# Fitting a helical minibinder to an LXG domain-containing protein

How do you cover an oily patch on a protein when charged side chains crowd its edges? Hydrophobic groups benefit from leaving water, while lysines and glutamates pay for it unless they find polar partners. A helical site on an LXG domain-containing protein from *Anaerococcus* poses this problem for our 65-residue minibinder. All structures and binding effects here are computed estimates, untested by experiment.

The target sequence: MGIIYYKDKFRESFMKDFKYENNRIKEIDKLLVEARDALGVLQRATKRVGKASDYSLTGLVGRNIVGDFLRSNKNNSINKAIDRSQDVLLSLHSNLLTFDPKLASIIDLPYKLSQFSSPRNPISDMKLRIDMRKKKLDIQKSEKKLITLIKRLSKERSKEINKIKKSIELKAFED

The starting binder: MSDDYLRQIARFADVLIEGRDPGNMPHLRALKRVLSQYPDNPEARESVAKIDTALVALDRKARRQ

The two are predicted to dock like this:
Amino acid sequence: MGIIYYKDKFRESFMKDFKYENNRIKEIDKLLVEARDALGVLQRATKRVGKASDYSLTGLVGRNIVGDFLRSNKNNSINKAIDRSQDVLLSLHSNLLTFDPKLASIIDLPYKLSQFSSPRNPISDMKLRIDMRKKKLDIQKSEKKLITLIKRLSKERSKEINKIKKSIELKAFED
Amino acid sequence: MSDDYLRQIARFADVLIEGRDPGNMPHLRALKRVLSQYPDNPEARESVAKIDTALVALDRKARRQ
């Protein structure tokens, strides 16, 4: 067990650590792509819900704009956006649990984002506007959690990079 | 040295290049020294070329600061 044996063990350990940390950086990059994509999905959903909550009730053209919304493809489009937002949050949460459960807790397991009901009268229309505003705020809360997660993932990525950089510095010093 | 190890070194060189940080120039030079020992490996040759290009760009950035 001479000097050659110690040098071989050091190189073997360095290679294992290098590969491990490089793979962690790769996984963090995948999670960052998914998290940024999810944020985009939620931001588009917030925009669609926000547009619907801004509808004006004008009676001159015989329109019930809230009722027309509930009977129209716009209601289906909003509910599809909500469902997609739920799907991307659940997928991201599952992948975070696999990678690091502490990170998964940032976005929590998302509650089911409820879809809008089909009210039939003007009092129900006002309730629908209130519910739309609440839904927008719920989605925006999840957006803030995604922003926090993205910042945390970026910090973890930098930590992993720095570990490898320090290992390179140590090896270069010994050579 | 295994092709997997060279691939891992090249991948990390790409990570440092993407960072565009002149403070990474010594690390990129160290990675280039290792990769240059394997001139018959196409991935190593490609990575060395990328590192050389990046070092020129990083040096220009460092001089402007």

The binder's first helix sets F12 among the target's F18, I25, I161, I164 and I168, while its second helix meets the target's K165, I168 and E169. Each trial edits the current lead, meaning the best design so far, and is compared with it.

## The first helix near target F18

Trial 1 makes the edit Q8→E. The binder's Q8 rests against target F18 and K19 and hydrogen-bonds to N22, partly through backbone atoms. Set against the starting design, the variant is predicted to bind better. Glutamate keeps the same contacts, so they do not explain the gain, though a negative charge may suit the neighboring lysine. Q8→E is carried forward.

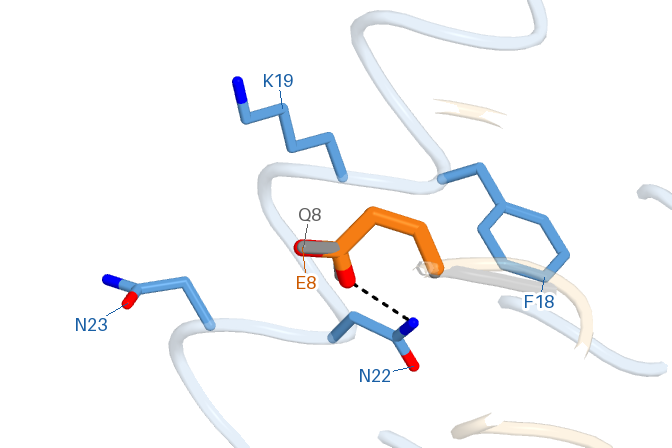
Q8→E with the old side chain in gray, the new one in orange, and target residues F18, K19, N22 and N23 in blue. Dashes in these pictures mark polar contacts in a single prediction; the text follows the consensus of the predictions, so the two can differ.

Trial 2 moves one position along with I9→T, replacing an isoleucine that touches target M15 and F18 in the current lead. The binder is predicted to be neither tighter nor looser. The smaller, more polar threonine keeps F18 but loses M15, while binder L31 gains contact with F18, perhaps in compensation. I9 stays.

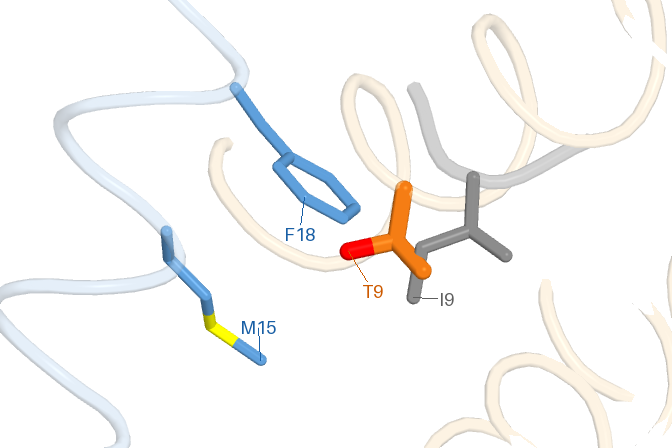
I9→T beside target M15 and F18.

## The second helix and the end of the first

Trial 3 is P26→E, at a second-helix proline with no lasting target contact. For modeled binding, the result is parity with the current lead. The glutamate finds no regular partner either, which probably explains why the added charge matters so little. The proline is retained.

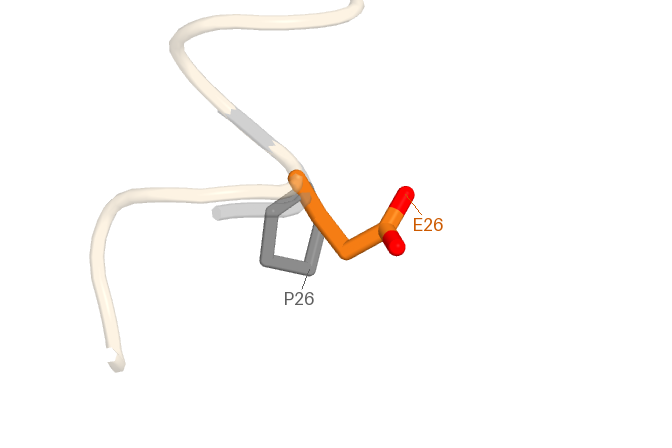
P26→E, with no target residue near enough to draw.

Trial 4, L16→R, changes a first-helix leucine that lies against target K165. Following the edit, the complex is predicted to be far less stable, and the binder has no reliable placement. A lysine offers a hydrocarbon stem that leucine can cover. Arginine is longer and brings a like charge, and either feature could be the trouble.

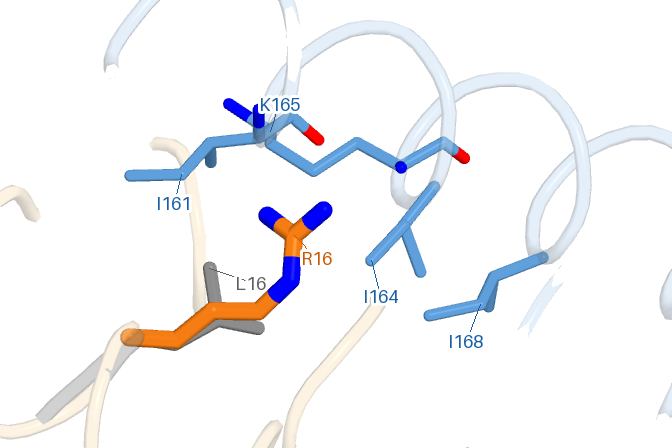
L16→R laid onto the earlier design's pose, with target I161, I164, K165 and I168.

Trial 5 reverses a charge with E18→K, where the binder's first-helix glutamate only grazes target R157. The short version: much worse predicted binding. The new lysine holds no consistent contact, the binder shifts, and its E8 leaves target F18. Repulsion from R157 is a plausible cause, since charges can influence each other without close contact.

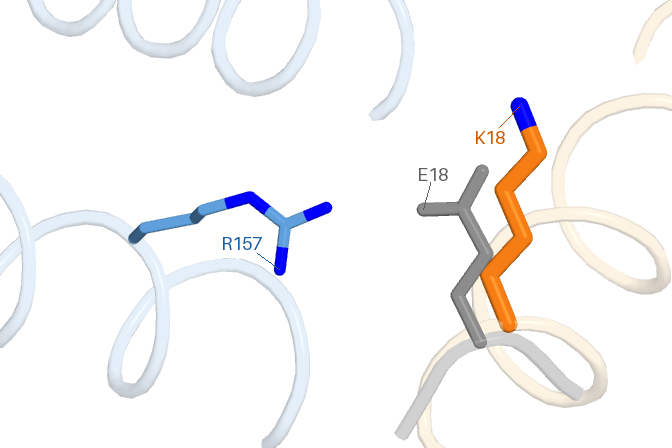
The binder's E18→K edit near target R157.

Trial 6 tries L16→F, putting an aromatic ring in place of the leucine beside target K165. Compared with the current lead, its computed binding is far inferior. No dependable bound arrangement emerges. Phenylalanine is hydrophobic and uncharged, which suggests that this position is sensitive to size or shape.

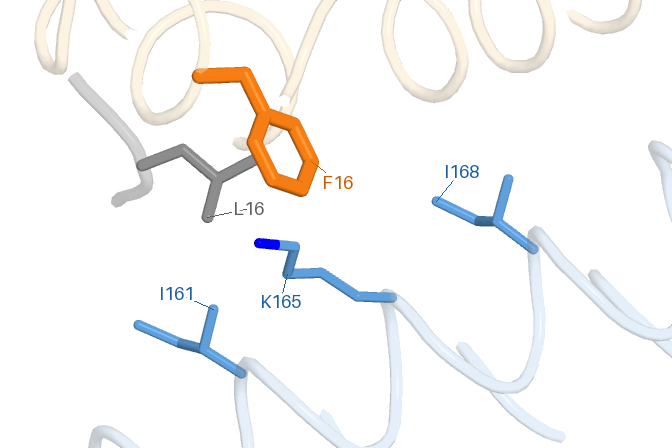
L16→F with target I161, K165 and I168.

Trial 7 is H27→Y in the second helix. The histidine nestles against target K165, I168 and E169 and hydrogen-bonds to E169. The edit is expected to make a looser binder. Tyrosine reproduces those contacts, but binder L16 loses touch with K165. The larger ring may disturb its surroundings, although the link to the outcome is uncertain. The current lead still carries only Q8→E.

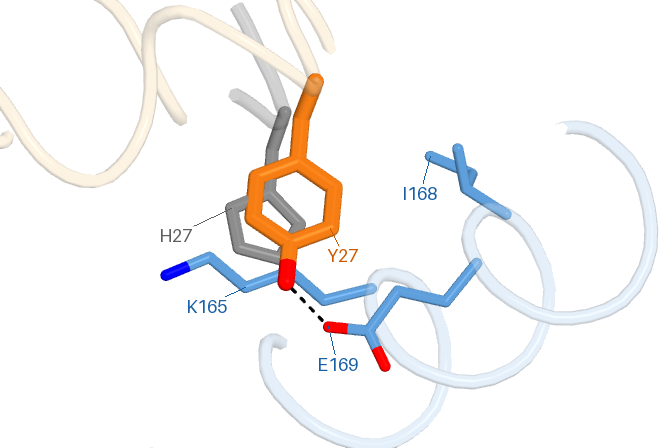
H27→Y alongside target K165, I168 and E169.

## The middle of the first helix

Trial 8, E8→I, replaces the glutamate that touches target F18 and K19 and hydrogen-bonds to N22. Predicted binding comes out level with the current lead. Isoleucine gives up the hydrogen bonds but lies against F18, K19 and N22, and binder F12 now reaches N22 too. Added packing may offset the lost polar interactions, so negative charge is apparently only one way to serve this position. E8 stays.

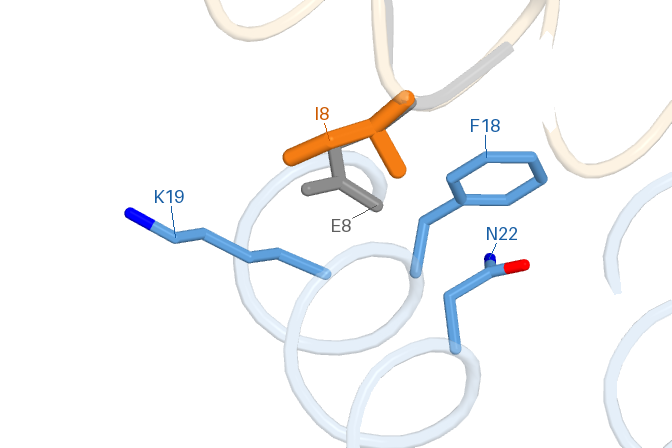
E8→I with target F18, K19 and N22.

Trial 9 makes F12→M, at the ring that sits among target F18, I25, I161, I164 and I168. After this edit, the modeled complex is much less stable, and the binder's position becomes uncertain. Methionine is also hydrophobic, but its slim, flexible chain probably cannot cover the patch as a broad, rigid ring does.

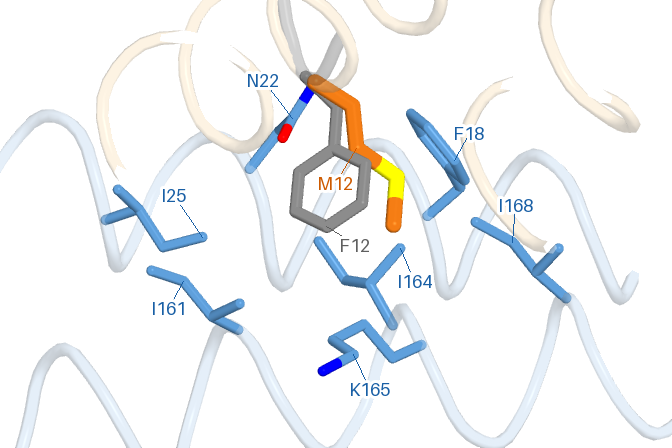
F12→M overlaid on the earlier design's pose, amid target residues including F18, I25, I161, I164 and I168.

Trial 10 is L16→V, shortening the side chain that meets target K165. In brief, the prediction is far worse binding. There is no trustworthy pose to inspect, but valine may simply fall short of the lysine. With arginine and phenylalanine also faring badly, the likeliest common explanation is that leucine's particular length and branching fit this space.

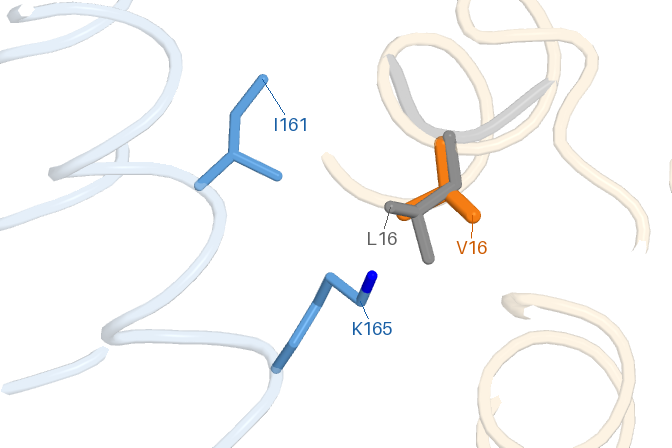
L16→V placed on the earlier design's pose, near target I161 and K165.

Trial 11 introduces V15→Q, where the valine leans on target I161. Against the current lead, the variant's predicted binding is far inferior. The binder finds no well-defined placement. Trading a compact hydrocarbon for a longer, polar amide plausibly removes a useful piece of hydrophobic cover.

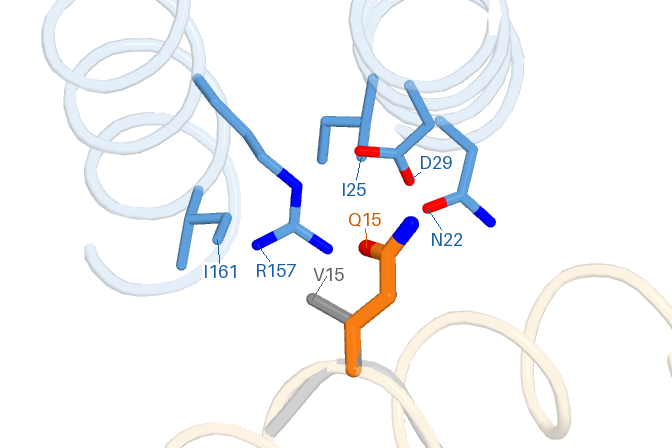
V15→Q laid onto the earlier design's pose, with target N22, I25, D29, R157 and I161.

Trial 12, F12→W, enlarges the ring that contacts target F18 and the surrounding isoleucines. The edit is predicted to make a much looser binder, again without a clear bound position. Tryptophan preserves aromatic character but may be too bulky. Together with the methionine result, this points to a close shape match for phenylalanine. None of these edits enters the current lead.

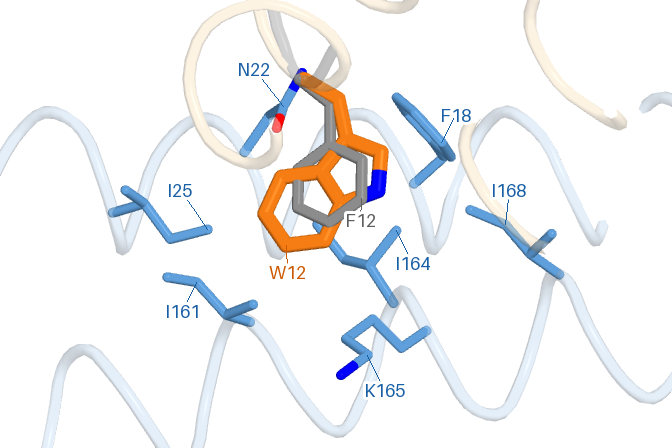
F12→W superimposed on the earlier design's pose, with target residues including F18, I25, I161, I164 and I168.

## The interface edges and the third helix

Trial 13 is Y5→D, near the start of the first helix, where tyrosine rests on target M15. For computed binding, the result is a gain over the current lead. Aspartate still touches M15 and adds a salt bridge to target K19. Binder M1 also meets M15, while E8 loses its contact with target F18. The new charge pair is the likeliest source of the gain, joining the one that binder D4 already makes with K19. The current lead becomes Y5→D + Q8→E.

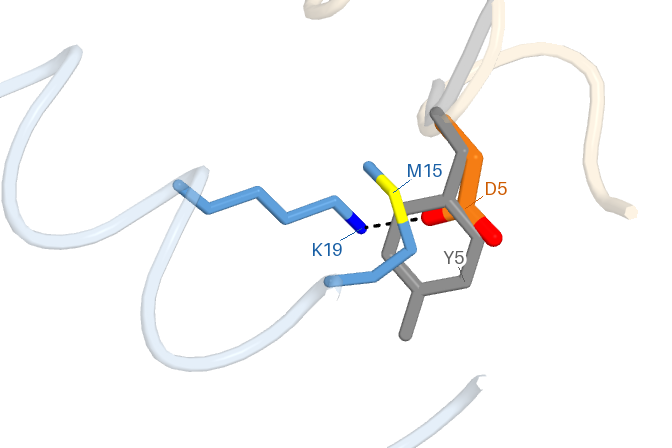
Y5→D beside target M15 and K19.

Trial 14 makes V56→A in the third helix, at a valine with no persistent target contact. Following the edit, the complex is predicted to be about equally stable. Alanine does not engage the target either. Binder M1 loses its contact with target M15, suggesting that this contact contributes little. V56 is kept.

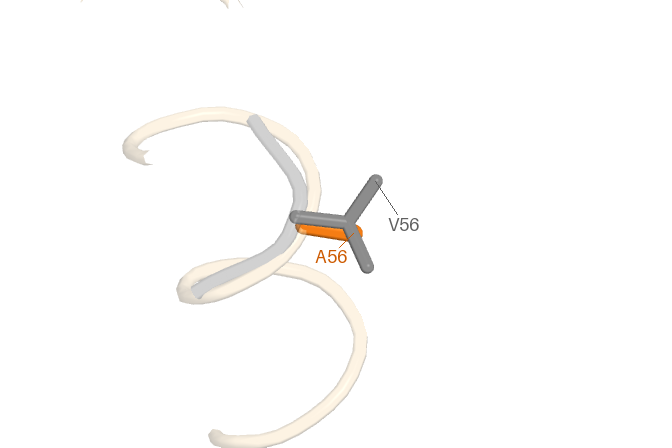
V56→A, with no target residue close enough to show.

Trial 15 applies V15→Q to the updated lead, again replacing the valine against target I161. The short version: worse predicted binding. This time the glutamine hydrogen-bonds to target R157 in place of the I161 contact. Binder E8 regains target F18 and forms a salt bridge with K26, but loses its K19 contact and its backbone hydrogen bond to N22. Binder D4 loses its salt bridge to K19 as well. The new interactions apparently do not repay those lost, and valine stays.

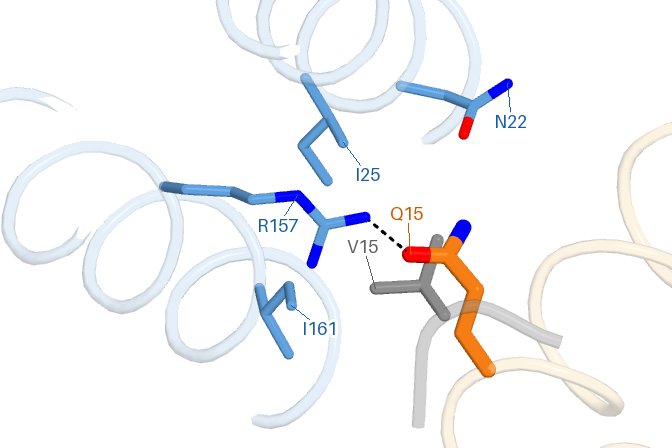
V15→Q with target N22, I25, R157 and I161.

Trial 16, A49→D, adds a charge at a third-helix alanine that has no regular target partner. Set beside the current lead, the variant is essentially indistinguishable in modeled binding. Aspartate also stays out of contact, presumably too far from the target's lysines to pair with them. The edit is not adopted.

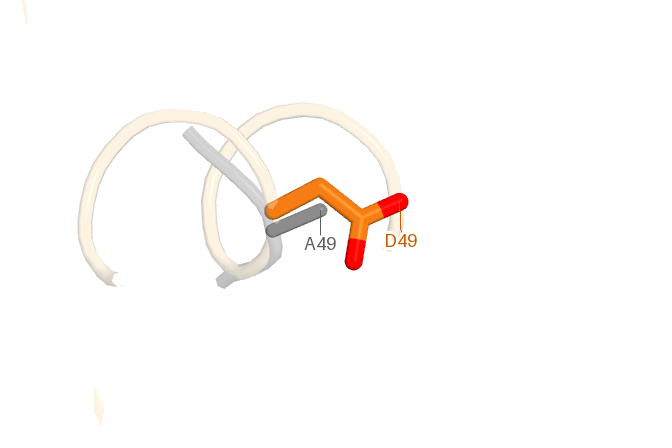
A49→D, with no target residue within drawing distance.

## The second helix near target K165

Trial 17 tries P26→S, at the proline that makes no sustained contact with the target. The edit is expected to leave binding neither tighter nor looser. Serine, like glutamate before it, picks up no stable contact, so this position seems to have little say in recognition. P26 remains.

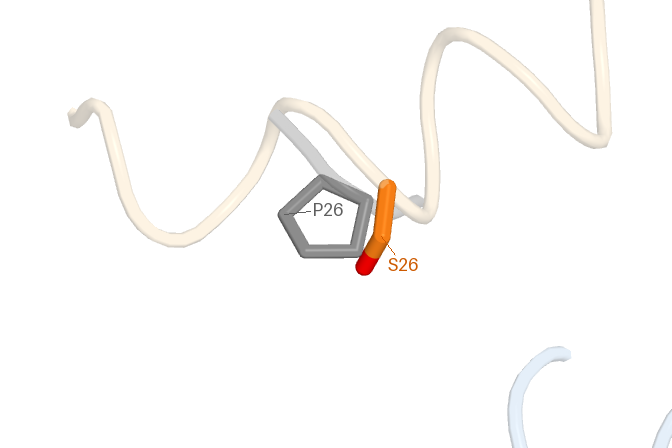
P26→S, with no target residue near enough to appear.

Trial 18 makes H27→Y in the lead that now carries D5. The histidine still touches target K165, I168 and E169 and hydrogen-bonds to E169. Here the predicted result is parity with the current lead. Tyrosine preserves those interactions, while binder L16 parts from target K165 and binder M1 from target M15. The L16 contact also disappears in trial 7, so its loss alone cannot explain that earlier setback. Histidine is retained.

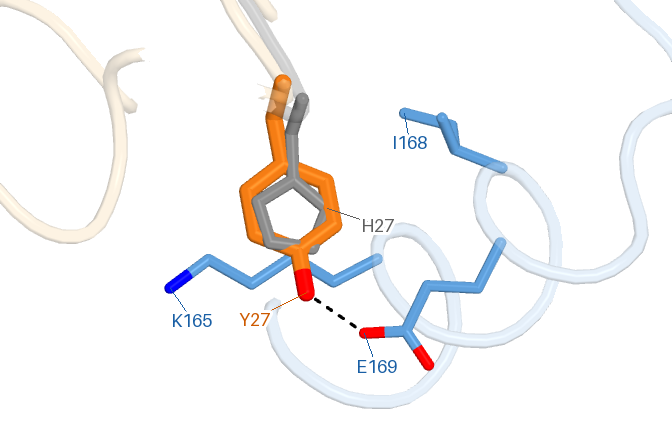
H27→Y next to target K165, I168 and E169.

Trial 19 is N24→S, shortening an asparagine that hydrogen-bonds to target K165. With this edit, the modeled complex is about as stable as before. Serine keeps the hydrogen bond, suggesting that either small polar side chain can do the job. Binder D21 gains a salt bridge to K165 without an evident net benefit, and the current lead is unchanged.

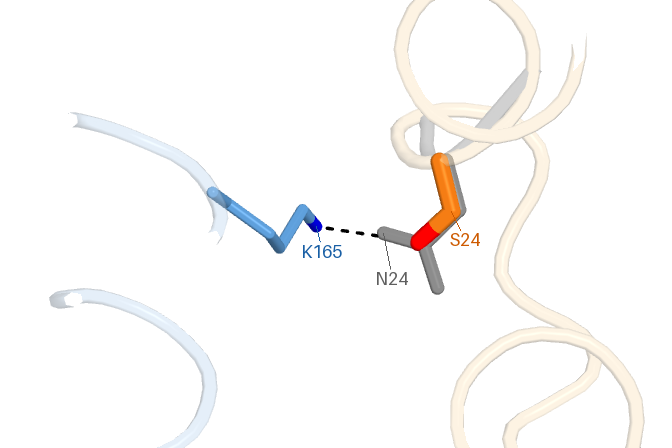
N24→S beside target K165.

## The whole interface

The best design overall is Y5→D + Q8→E, which is predicted to bind far better than the starting binder.

Its sequence: MSDDDLREIARFADVLIEGRDPGNMPHLRALKRVLSQYPDNPEARESVAKIDTALVALDRKARRQ

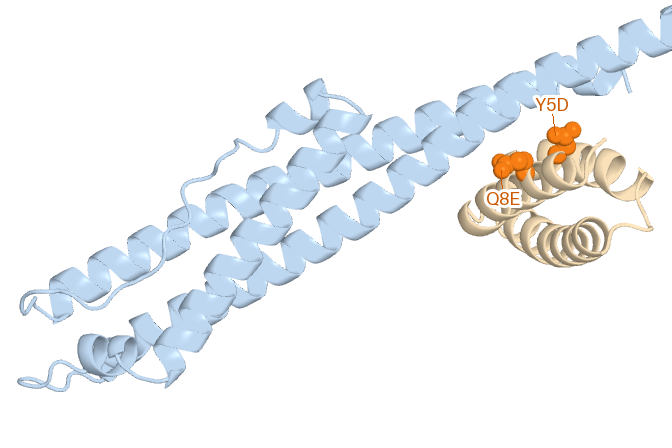
The final complex, with the target in pale blue, the binder in pale orange, and the side chains that differ from the start as orange spheres.

At the center of this site, the predictions favor closely fitted hydrophobic side chains. That means phenylalanine at binder position 12 for target F18 and its neighboring isoleucines, valine at 15 against target I161, and leucine at 16 along target K165. Every replacement tried at these positions weakens predicted binding, usually by a lot, even when the new residue is hydrophobic too.

Near target K19, the predictions favor an acidic start to the first helix, with binder D4 and D5 forming salt bridges. Position 8 does about equally well with glutamate, which hydrogen-bonds to target N22, or with isoleucine, which lies against it. Position 9 accepts isoleucine or threonine. On the second helix, asparagine or serine at 24 supplies a hydrogen bond to target K165, and histidine at 27 is the safer partner for target E169, since tyrosine at best matches it.

The edits tried away from the interface, at binder positions 26, 49 and 56, make little predicted difference. What the predictions disfavor is resizing F12 or L16, putting polar glutamine in place of V15, and turning the binder's E18 into a positive charge near target R157.